The binder covers a largely helical surface of an anti-sigma factor antagonist from Micromonospora, where exposed arginines lie beside nonpolar side chains and short stretches of loop. All structures and binding effects described here are computed with a model rather than measured.

Target sequence: MSVVGDRFVSMEQRDDRLHMEITVADHAVEMRATGEVDIATVGAFRSALWAAPARPALRLDLSGVSLLSAAGVRALVAAHLRVRARGGELVLLRPDPVVERVLRATGLHRVIPIVDPCSDRELVPC

Starting antibody Fv: VH: QVQLQQPGAELVKPGTSMKLSCKASGYDITKHFMHWVKQRPGQGLEWIGMIKANLGFIKYNENFKSKATLTVDKSSSTAYMQFSSLTSEDSAVYYCVRDHDDESSSSFIFLYWGQGTTLTVSS VL: DIVLTQSPASLAVSLGQRATISCRASESVIWYGEIGLHWYQQKPGQPPKLLIFRASTLQSGIPVRFSGSGSRTDFTLTINPVEADDVATYYCHQGLPPPLTFGSGTKLEIK

The two are predicted to dock like this:
Amino acid sequence: MSVVGDRFVSMEQRDDRLHMEITVADHAVEMRATGEVDIATVGAFRSALWAAPARPALRLDLSGVSLLSAAGVRALVAAHLRVRARGGELVLLRPDPVVERVLRATGLHRVIPIVDPCSDRELVPC
Amino acid sequence: QVQLQQPGAELVKPGTSMKLSCKASGYDITKHFMHWVKQRPGQGLEWIGMIKANLGFIKYNENFKSKATLTVDKSSSTAYMQFSSLTSEDSAVYYCVRDHDDESSSSFIFLYWGQGTTLTVSS
Amino acid sequence: DIVLTQSPASLAVSLGQRATISCRASESVIWYGEIGLHWYQQKPGQPPKLLIFRASTLQSGIPVRFSGSGSRTDFTLTINPVEADDVATYYCHQGLPPPLTFGSGTKLEIK
């Protein structure tokens, strides 16, 4: 077993209303979005998702996201397809109830895993 | 009321291209997943793939990825499955299926079925 | 891909008796805490008809003599009592994740 401390490559993309944090480890890319994902910010959102290096998992924390527009949903679909094509899996973490309602209304929850570590029931918000 | 209308039968020659139709009524065809299922005579069921047009999402069973193309035309409320090049192994009944309400379930539950199109590929 | 193995392939049961149909999945069909295993009835010349979803929930309009049970990989459809109208082929179905898969079917006949 080779123990290498996490290799961190942090990328911060900041619009007035969206902040993206990216941390790269051997087995996963950890990404956190904070703010609003709408027509004005979706470009930054999409760019951060696209820039993620290939890993077995891309874990996107949505707990800081207060708004997810239709453009944001389409960006998640594109990211999912790209990550799967590269042999990985996109996982969505901790969407708040407003964002989860959008994910459910669009059916995206049925094709991209949603994980809530606050509960032993997956897809149950805290 | 959700209804899916399919032609009852199609007879075609090997090597041709064919588009099977599924006309949806009672809902907006673009806002729900549409699935396609194959059943050869006396055999079980095979899932071909699914499409949700308002997401721009299409997923194929790998066994059908080179054979079938799924599309939806919102203006005619019709889903299509197009075959690339037909062989006798494509002779089967083909169902379009709309699943249960997305918001109440994570799993795809096949509630609304078309009556099926019997496709016969014969020289 | 998740393989669903149904048994038996065919079954003959007397009217009024109990029919039991088994479906075994090659790996767990629990996804997001939801059991993704569903049962359908198909009569000749008709599309499949949903009977039971999420292993044990009876679809609206289906008689209570149909029931389902099981968890993770081992599932059972029970018909009790069997009636003449139950002559059909029964399929289990895994509804998440893609690719979606079906069992090979169990043909029910009356003795």

Numbering is sequential along each chain. Binder residues are labelled heavy-chain or light-chain, and each step is compared with the reference, the best design up to that point.

## Step 1

In this model, heavy-chain Phe33→Leu, Leu55→Met and Glu103→Val appear to leave the binder far worse at binding. In the reference, heavy-chain Phe33 (CDR-H1) rests on target Gly107 and Val111, heavy-chain Leu55 (CDR-H2) meets target Thr106, and heavy-chain Glu103 (CDR-H3) grazes target Arg104 and Ala105. The variant cannot be placed reliably. Leucine may cover the glycine less well than a flat ring, but no swap is isolated.

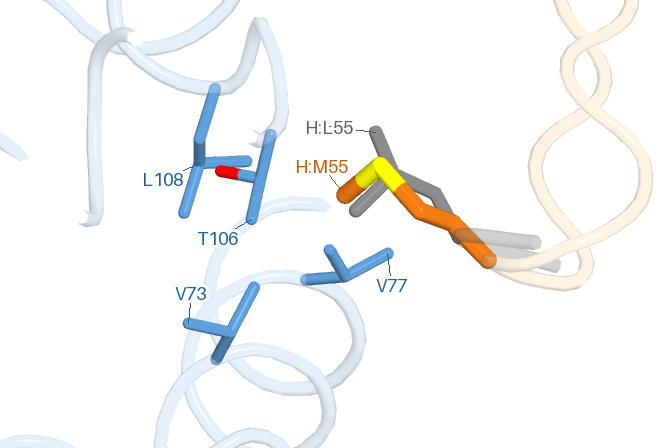
Heavy-chain Leu55→Met overlaid on the reference pose near target Val73, Val77, Thr106 and Leu108, with the old side chain gray, the new orange and target residues blue. These views use one predicted model apiece and draw its polar contacts as dashes; the text goes by what most predictions agree on, which may be fewer bonds.

## Step 2

The predicted effect of heavy-chain Phe108→Trp on binding is strongly unfavorable. The original CDR-H3 phenylalanine lies against target Arg110, whereas the variant has no dependable pose. Aromatic rings generally pair well with arginine, so the larger indole may simply fit poorly in this version of the loop.

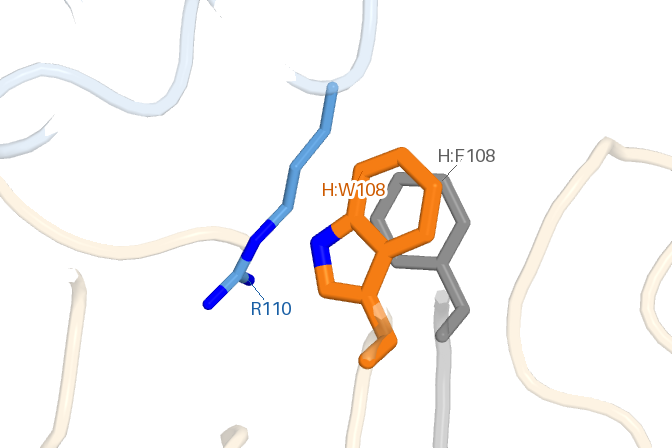
Heavy-chain Phe108→Trp beside target Arg110.

## Step 3

It seems that heavy-chain Glu103→Pro and Ser106→Asn, with light-chain Tyr32→Lys, are highly favorable to predicted binding. The pose shifts. Where glutamate made glancing contact, heavy-chain Pro103 packs against target Arg104 and Ala105 and forms backbone hydrogen bonds to target Arg104 and His109. Heavy-chain position 106 trades a backbone hydrogen bond to target Arg110 for a hydrogen bond to target Arg104. In CDR-L1, light-chain Lys32 keeps tyrosine's hydrogen bond to the target Ile114 backbone but loses its packing and its bond to target Ile112.

Elsewhere, the backbones of heavy-chain Asp102 and Ser105 engage target Arg110, and heavy-chain Leu55 reaches target Leu108. Proline may stiffen CDR-H3 in a suitable shape, although credit belongs to the set. All three swaps enter the reference.

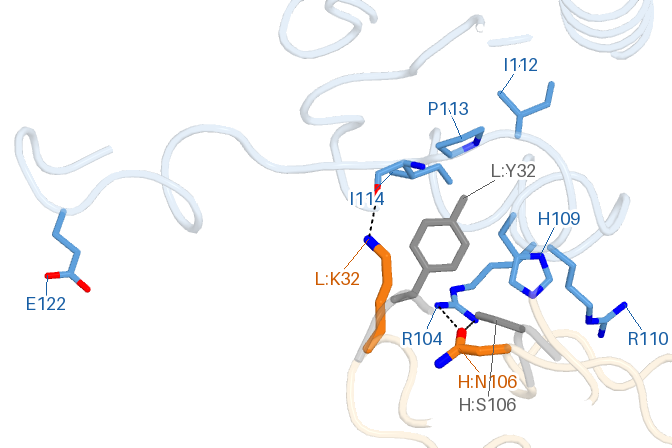
Light-chain Tyr32→Lys and heavy-chain Ser106→Asn with target residues including Arg104, His109, Arg110 and Ile114.

## Step 4

Heavy-chain Phe33→Glu and Asp102→Glu, with light-chain Leu96→Asn, bring a large predicted loss in complex formation. The reference has heavy-chain Phe33 on target Gly107 and Val111, while the heavy-chain Asp102 backbone and light-chain Leu96 (CDR-L3) both contact target Arg110. No convincing complex emerges for the variant. Making two nonpolar contact residues polar is a plausible cause, but this step cannot separate the swaps.

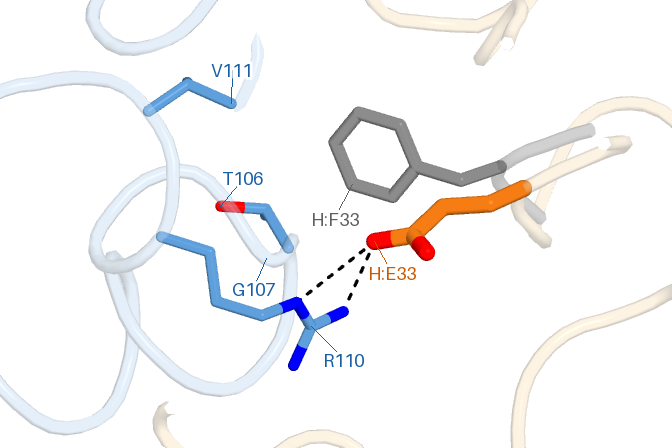
Heavy-chain Phe33→Glu near target Thr106, Gly107, Arg110 and Val111.

## Step 5

For the heavy-chain Leu55→Phe, Gly56→Phe and Ser104→Val variant, the computed strength of binding shrinks sharply. Beforehand, heavy-chain Leu55 sits against target Val77 and Leu108, heavy-chain Gly56 skims target Val77 and Leu81, and heavy-chain Ser104 brushes target Arg104. Afterwards, the pose is uncertain. Adjacent phenylalanines may crowd the helix, and replacing glycine could strain the CDR-H2 turn.

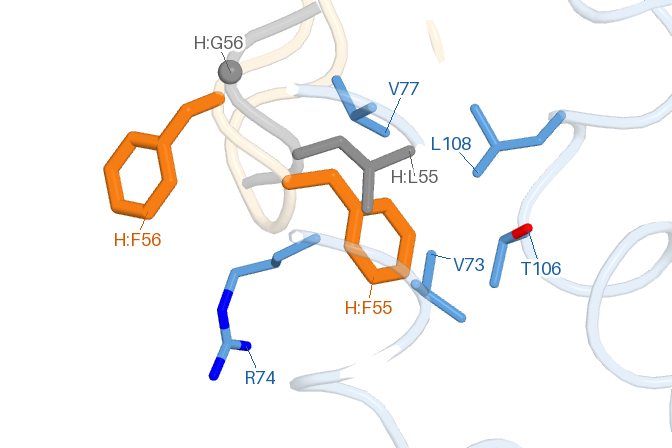
Heavy-chain Leu55→Phe and Gly56→Phe near target Val73, Arg74, Val77, Thr106 and Leu108.

## Step 6

If heavy-chain Asn106→Ser and Phe108→Ile and light-chain Lys32→Ser are introduced, the target is expected to find the binder a much looser partner. Heavy-chain Ser106 loses the hydrogen bond to target Arg104. Heavy-chain Ile108 only grazes target Arg110, where phenylalanine covered both it and target Val111. Light-chain Ser32 preserves the bond to the target Ile114 backbone.

New packing of light-chain Trp31 on target Pro113 accompanies lost packing on target Leu108 and Ala105. The smaller CDR-H3 side chains probably reach the target less well.

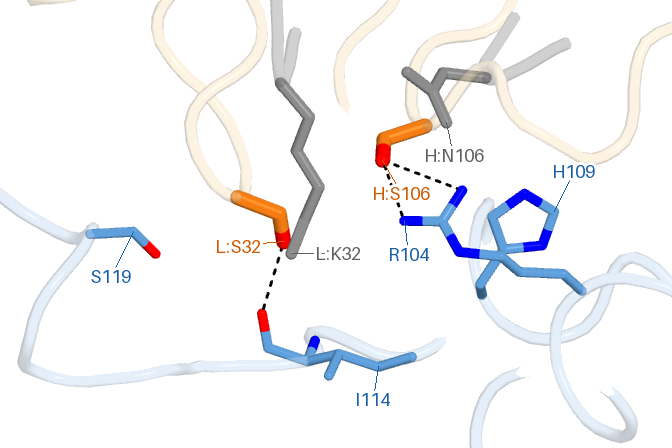
Heavy-chain Asn106→Ser and light-chain Lys32→Ser near target Arg104, His109, Ile114 and Ser119.

## Step 7

Heavy-chain Phe33→Glu alone appears to make the modelled binder far worse at binding. The ring that covered target Gly107 and Val111 is gone, and the model finds no trustworthy pose. A carboxylate there would presumably shed water without gaining a charged partner. This swap is enough to account for step 4, leaving the effects of its companions unknown.

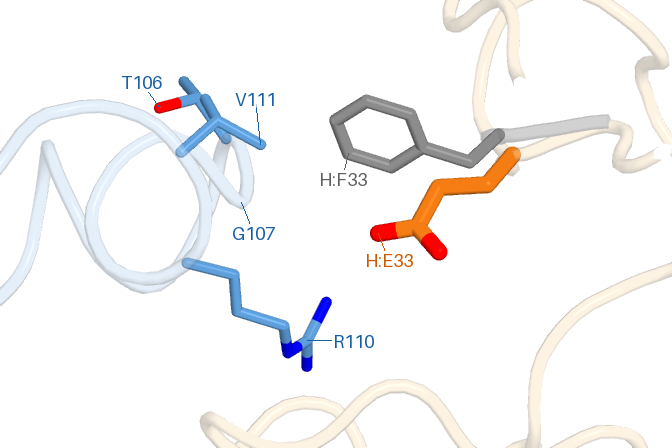
Heavy-chain Phe33→Glu overlaid on the reference pose near target Thr106, Gly107, Arg110 and Val111.

## Step 8

Heavy-chain Phe57→Tyr, Asn106→Glu and Phe108→Trp together have a favorable predicted effect on binding. In CDR-H2, heavy-chain Tyr57 keeps target Val77 and Val111 and exchanges target His80 for Leu81. Heavy-chain Glu106 turns the hydrogen bond with target Arg104 into a salt bridge, which may offset the like charge of light-chain Lys32, now nearby. Heavy-chain Trp108 retains packing on target Arg110 but not Val111.

The same tryptophan fared badly in step 2, so either the altered surroundings accommodate it or its companions outweigh its cost. All three swaps are carried forward.

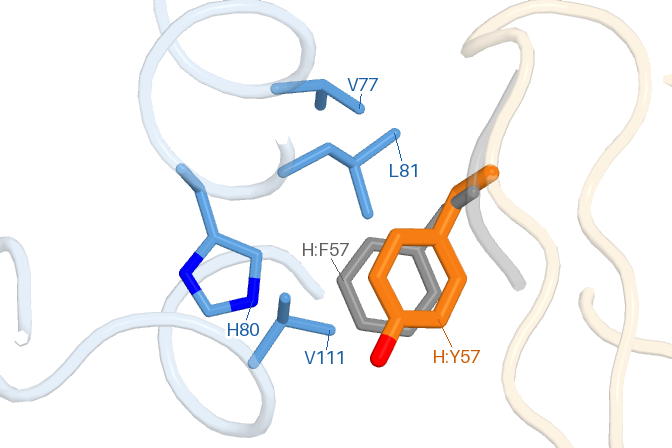
Heavy-chain Phe57→Tyr with target Val77, His80, Leu81 and Val111.

## Step 9

Placed in the reference, heavy-chain Tyr57→Pro, Pro103→Val and Glu106→Tyr seem highly unfavorable to computed binding. They remove the ring on target Val77, Leu81 and Val111, the proline against target Arg104 and Ala105, and the acid paired with target Arg104. The binder no longer settles into a credible pose, and any of these losses could be responsible.

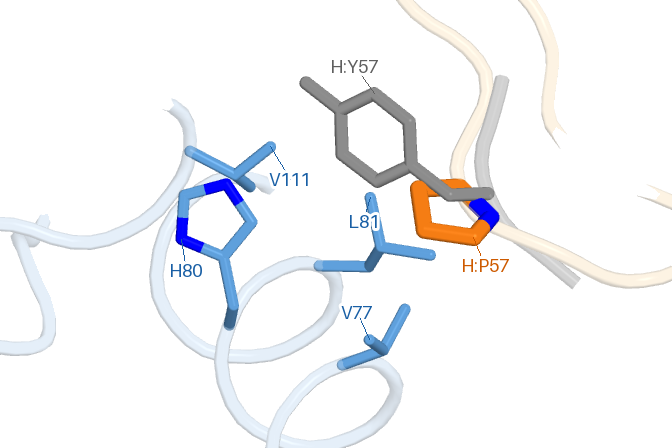
Heavy-chain Tyr57→Pro overlaid on the reference pose near target Val77, His80, Leu81 and Val111.

## Step 10

The modelled consequence of heavy-chain Lys52→Tyr, Leu55→His and Tyr57→Leu is a large loss of binding. The pose shifts, and heavy-chain Tyr52 packs against target Val77, Thr106 and Leu108 instead of hydrogen bonding to the target Thr106 backbone as lysine did. Heavy-chain His55 and Leu57 keep their predecessors' partners and add target Arg74 and His80, respectively. Broader CDR-H2 packing thus brings no net benefit, perhaps because the lysine's bond helps position the loop.

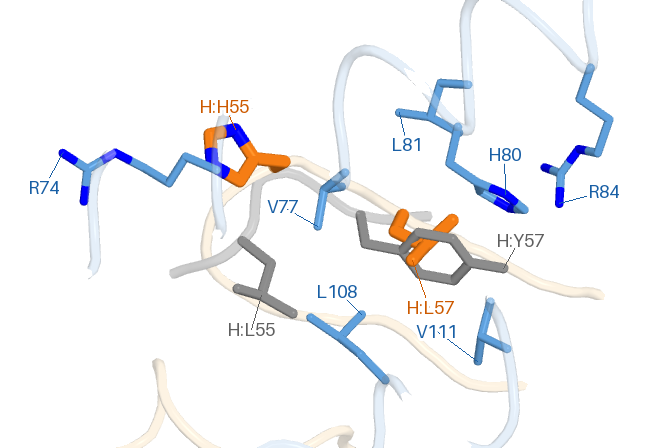
Heavy-chain Tyr57→Leu and Leu55→His near target Arg74, Val77, His80, Leu81 and Val111.

## Step 11

With heavy-chain Lys59→Ile and Asp102→Asn and light-chain Leu96→Met, predicted binding weakens. Heavy-chain Ile59 (CDR-H2) replaces a like-charge approach to target Arg84 with packing, heavy-chain Asn102 keeps the backbone bond to target Arg110, and light-chain Met96 meets that arginine more fully than leucine did. These contacts do not explain the decline, though removing an acid near target Arg110 may contribute.

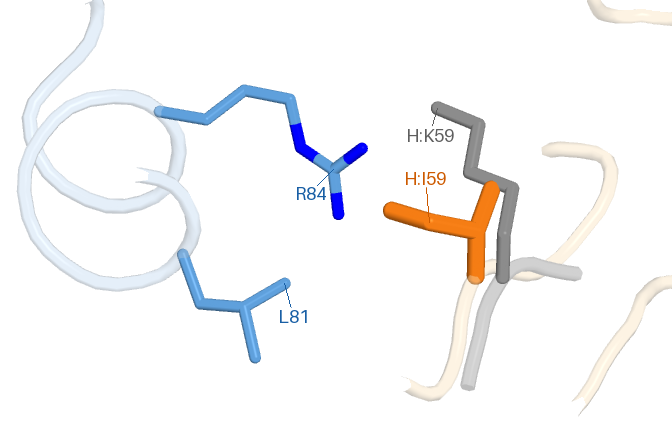
Heavy-chain Lys59→Ile beside target Leu81 and Arg84.

## Step 12

If heavy-chain Asn54→Gly is built in, the target should, by prediction, find an essentially unchanged partner. Both residues make only marginal contact with target Arg74, suggesting that this CDR-H2 side chain contributes little. The reference keeps asparagine.

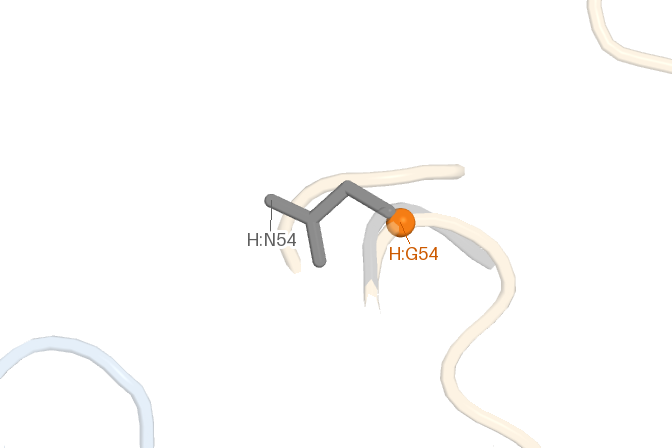
Heavy-chain Asn54→Gly, with no target residue close enough to be drawn.

## Step 13

In this model, heavy-chain Phe33→Thr, Lys52→Met and Leu55→Ile leave the binder worse at binding. Heavy-chain Thr33 has no lasting target contact. Heavy-chain Met52 takes over the packing on target Gly107 and Val111 but gives up the bond to the target Thr106 backbone. Heavy-chain Ile55 adds target Val73 and Thr106 to Val77. Despite further gains around target Arg104, Arg110 and Val111, the new contacts apparently cannot replace the ring and the lysine together.

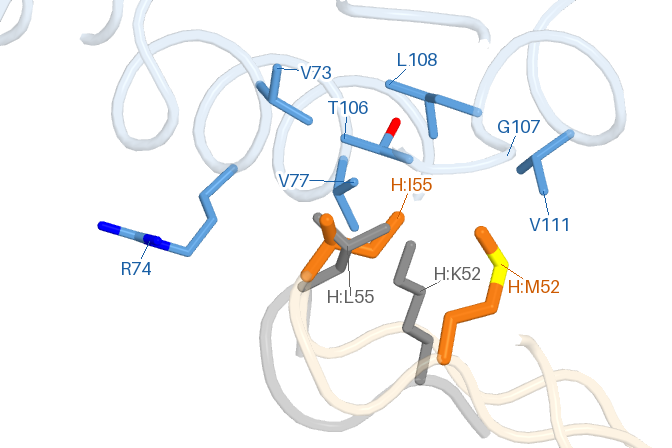
Heavy-chain Leu55→Ile and Lys52→Met near target Val73, Val77, Thr106, Gly107 and Val111.

## Step 14

Light-chain Leu100→Phe has a favorable computed effect on binding. Neither side chain at this CDR-L3 position stays in contact with the target, and the backbone bonds from heavy-chain Asp102 and Ser105 to target Arg110 disappear. The contacts do not explain the gain; an indirect effect on loop support or chain pairing is possible. The swap is retained.

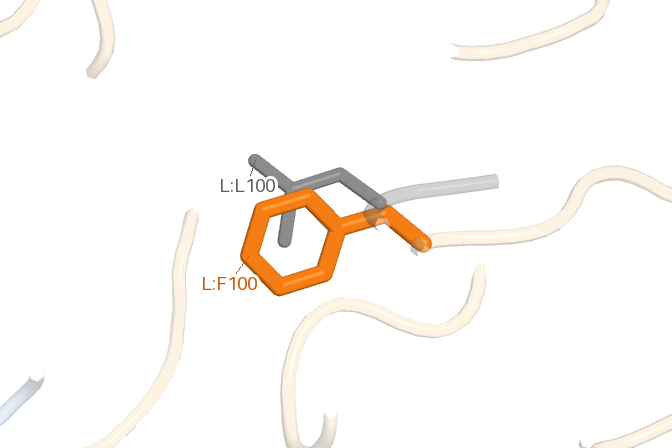
Light-chain Leu100→Phe, with no target residue close enough to be drawn.

## The resulting design

The step 14 variant is the best overall, with a confidently modelled interface and much better predicted binding than the start. It carries heavy-chain Phe57→Tyr, Glu103→Pro, Ser106→Glu and Phe108→Trp, and light-chain Tyr32→Lys and Leu100→Phe.

Final sequence: VH: QVQLQQPGAELVKPGTSMKLSCKASGYDITKHFMHWVKQRPGQGLEWIGMIKANLGYIKYNENFKSKATLTVDKSSSTAYMQFSSLTSEDSAVYYCVRDHDDPSSESWIFLYWGQGTTLTVSS VL: DIVLTQSPASLAVSLGQRATISCRASESVIWKGEIGLHWYQQKPGQPPKLLIFRASTLQSGIPVRFSGSGSRTDFTLTINPVEADDVATYYCHQGLPPPFTFGSGTKLEIK

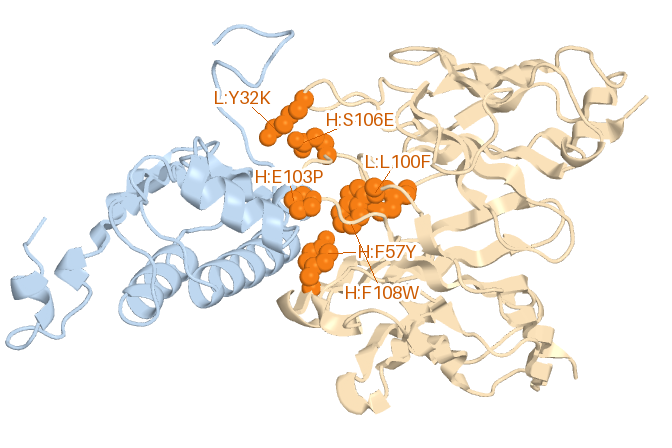
The whole final complex, with the target pale blue, the binder pale orange and side chains that differ from the start as orange spheres.

## What the predictions favor

The predictions favor acids facing the target's arginines: heavy-chain Asp99 and Asp101 at target Arg110, and heavy-chain Glu106 at target Arg104. Heavy-chain Pro103, Ser105 and Ser107 add backbone hydrogen bonds along this stretch, and an aromatic at heavy-chain position 108 covers target Arg110, with tryptophan succeeding only alongside other swaps.

The nonpolar patch suits heavy-chain Phe33 over target Gly107 and Val111, heavy-chain Leu55 on target Val77, and an aromatic at heavy-chain position 57. Heavy-chain Lys52 and light-chain Lys32 supply hydrogen bonds to the backbones of target Thr106 and Ile114, respectively. Away from the contact surface, phenylalanine is preferred to leucine at light-chain position 100.

The clearest thing to avoid is an acid at heavy-chain position 33. On the weaker evidence of combined swaps, the predictions also disfavor crowding CDR-H2 with rings, trading heavy-chain Lys52 for packing, and shrinking heavy-chain positions 106 and 108.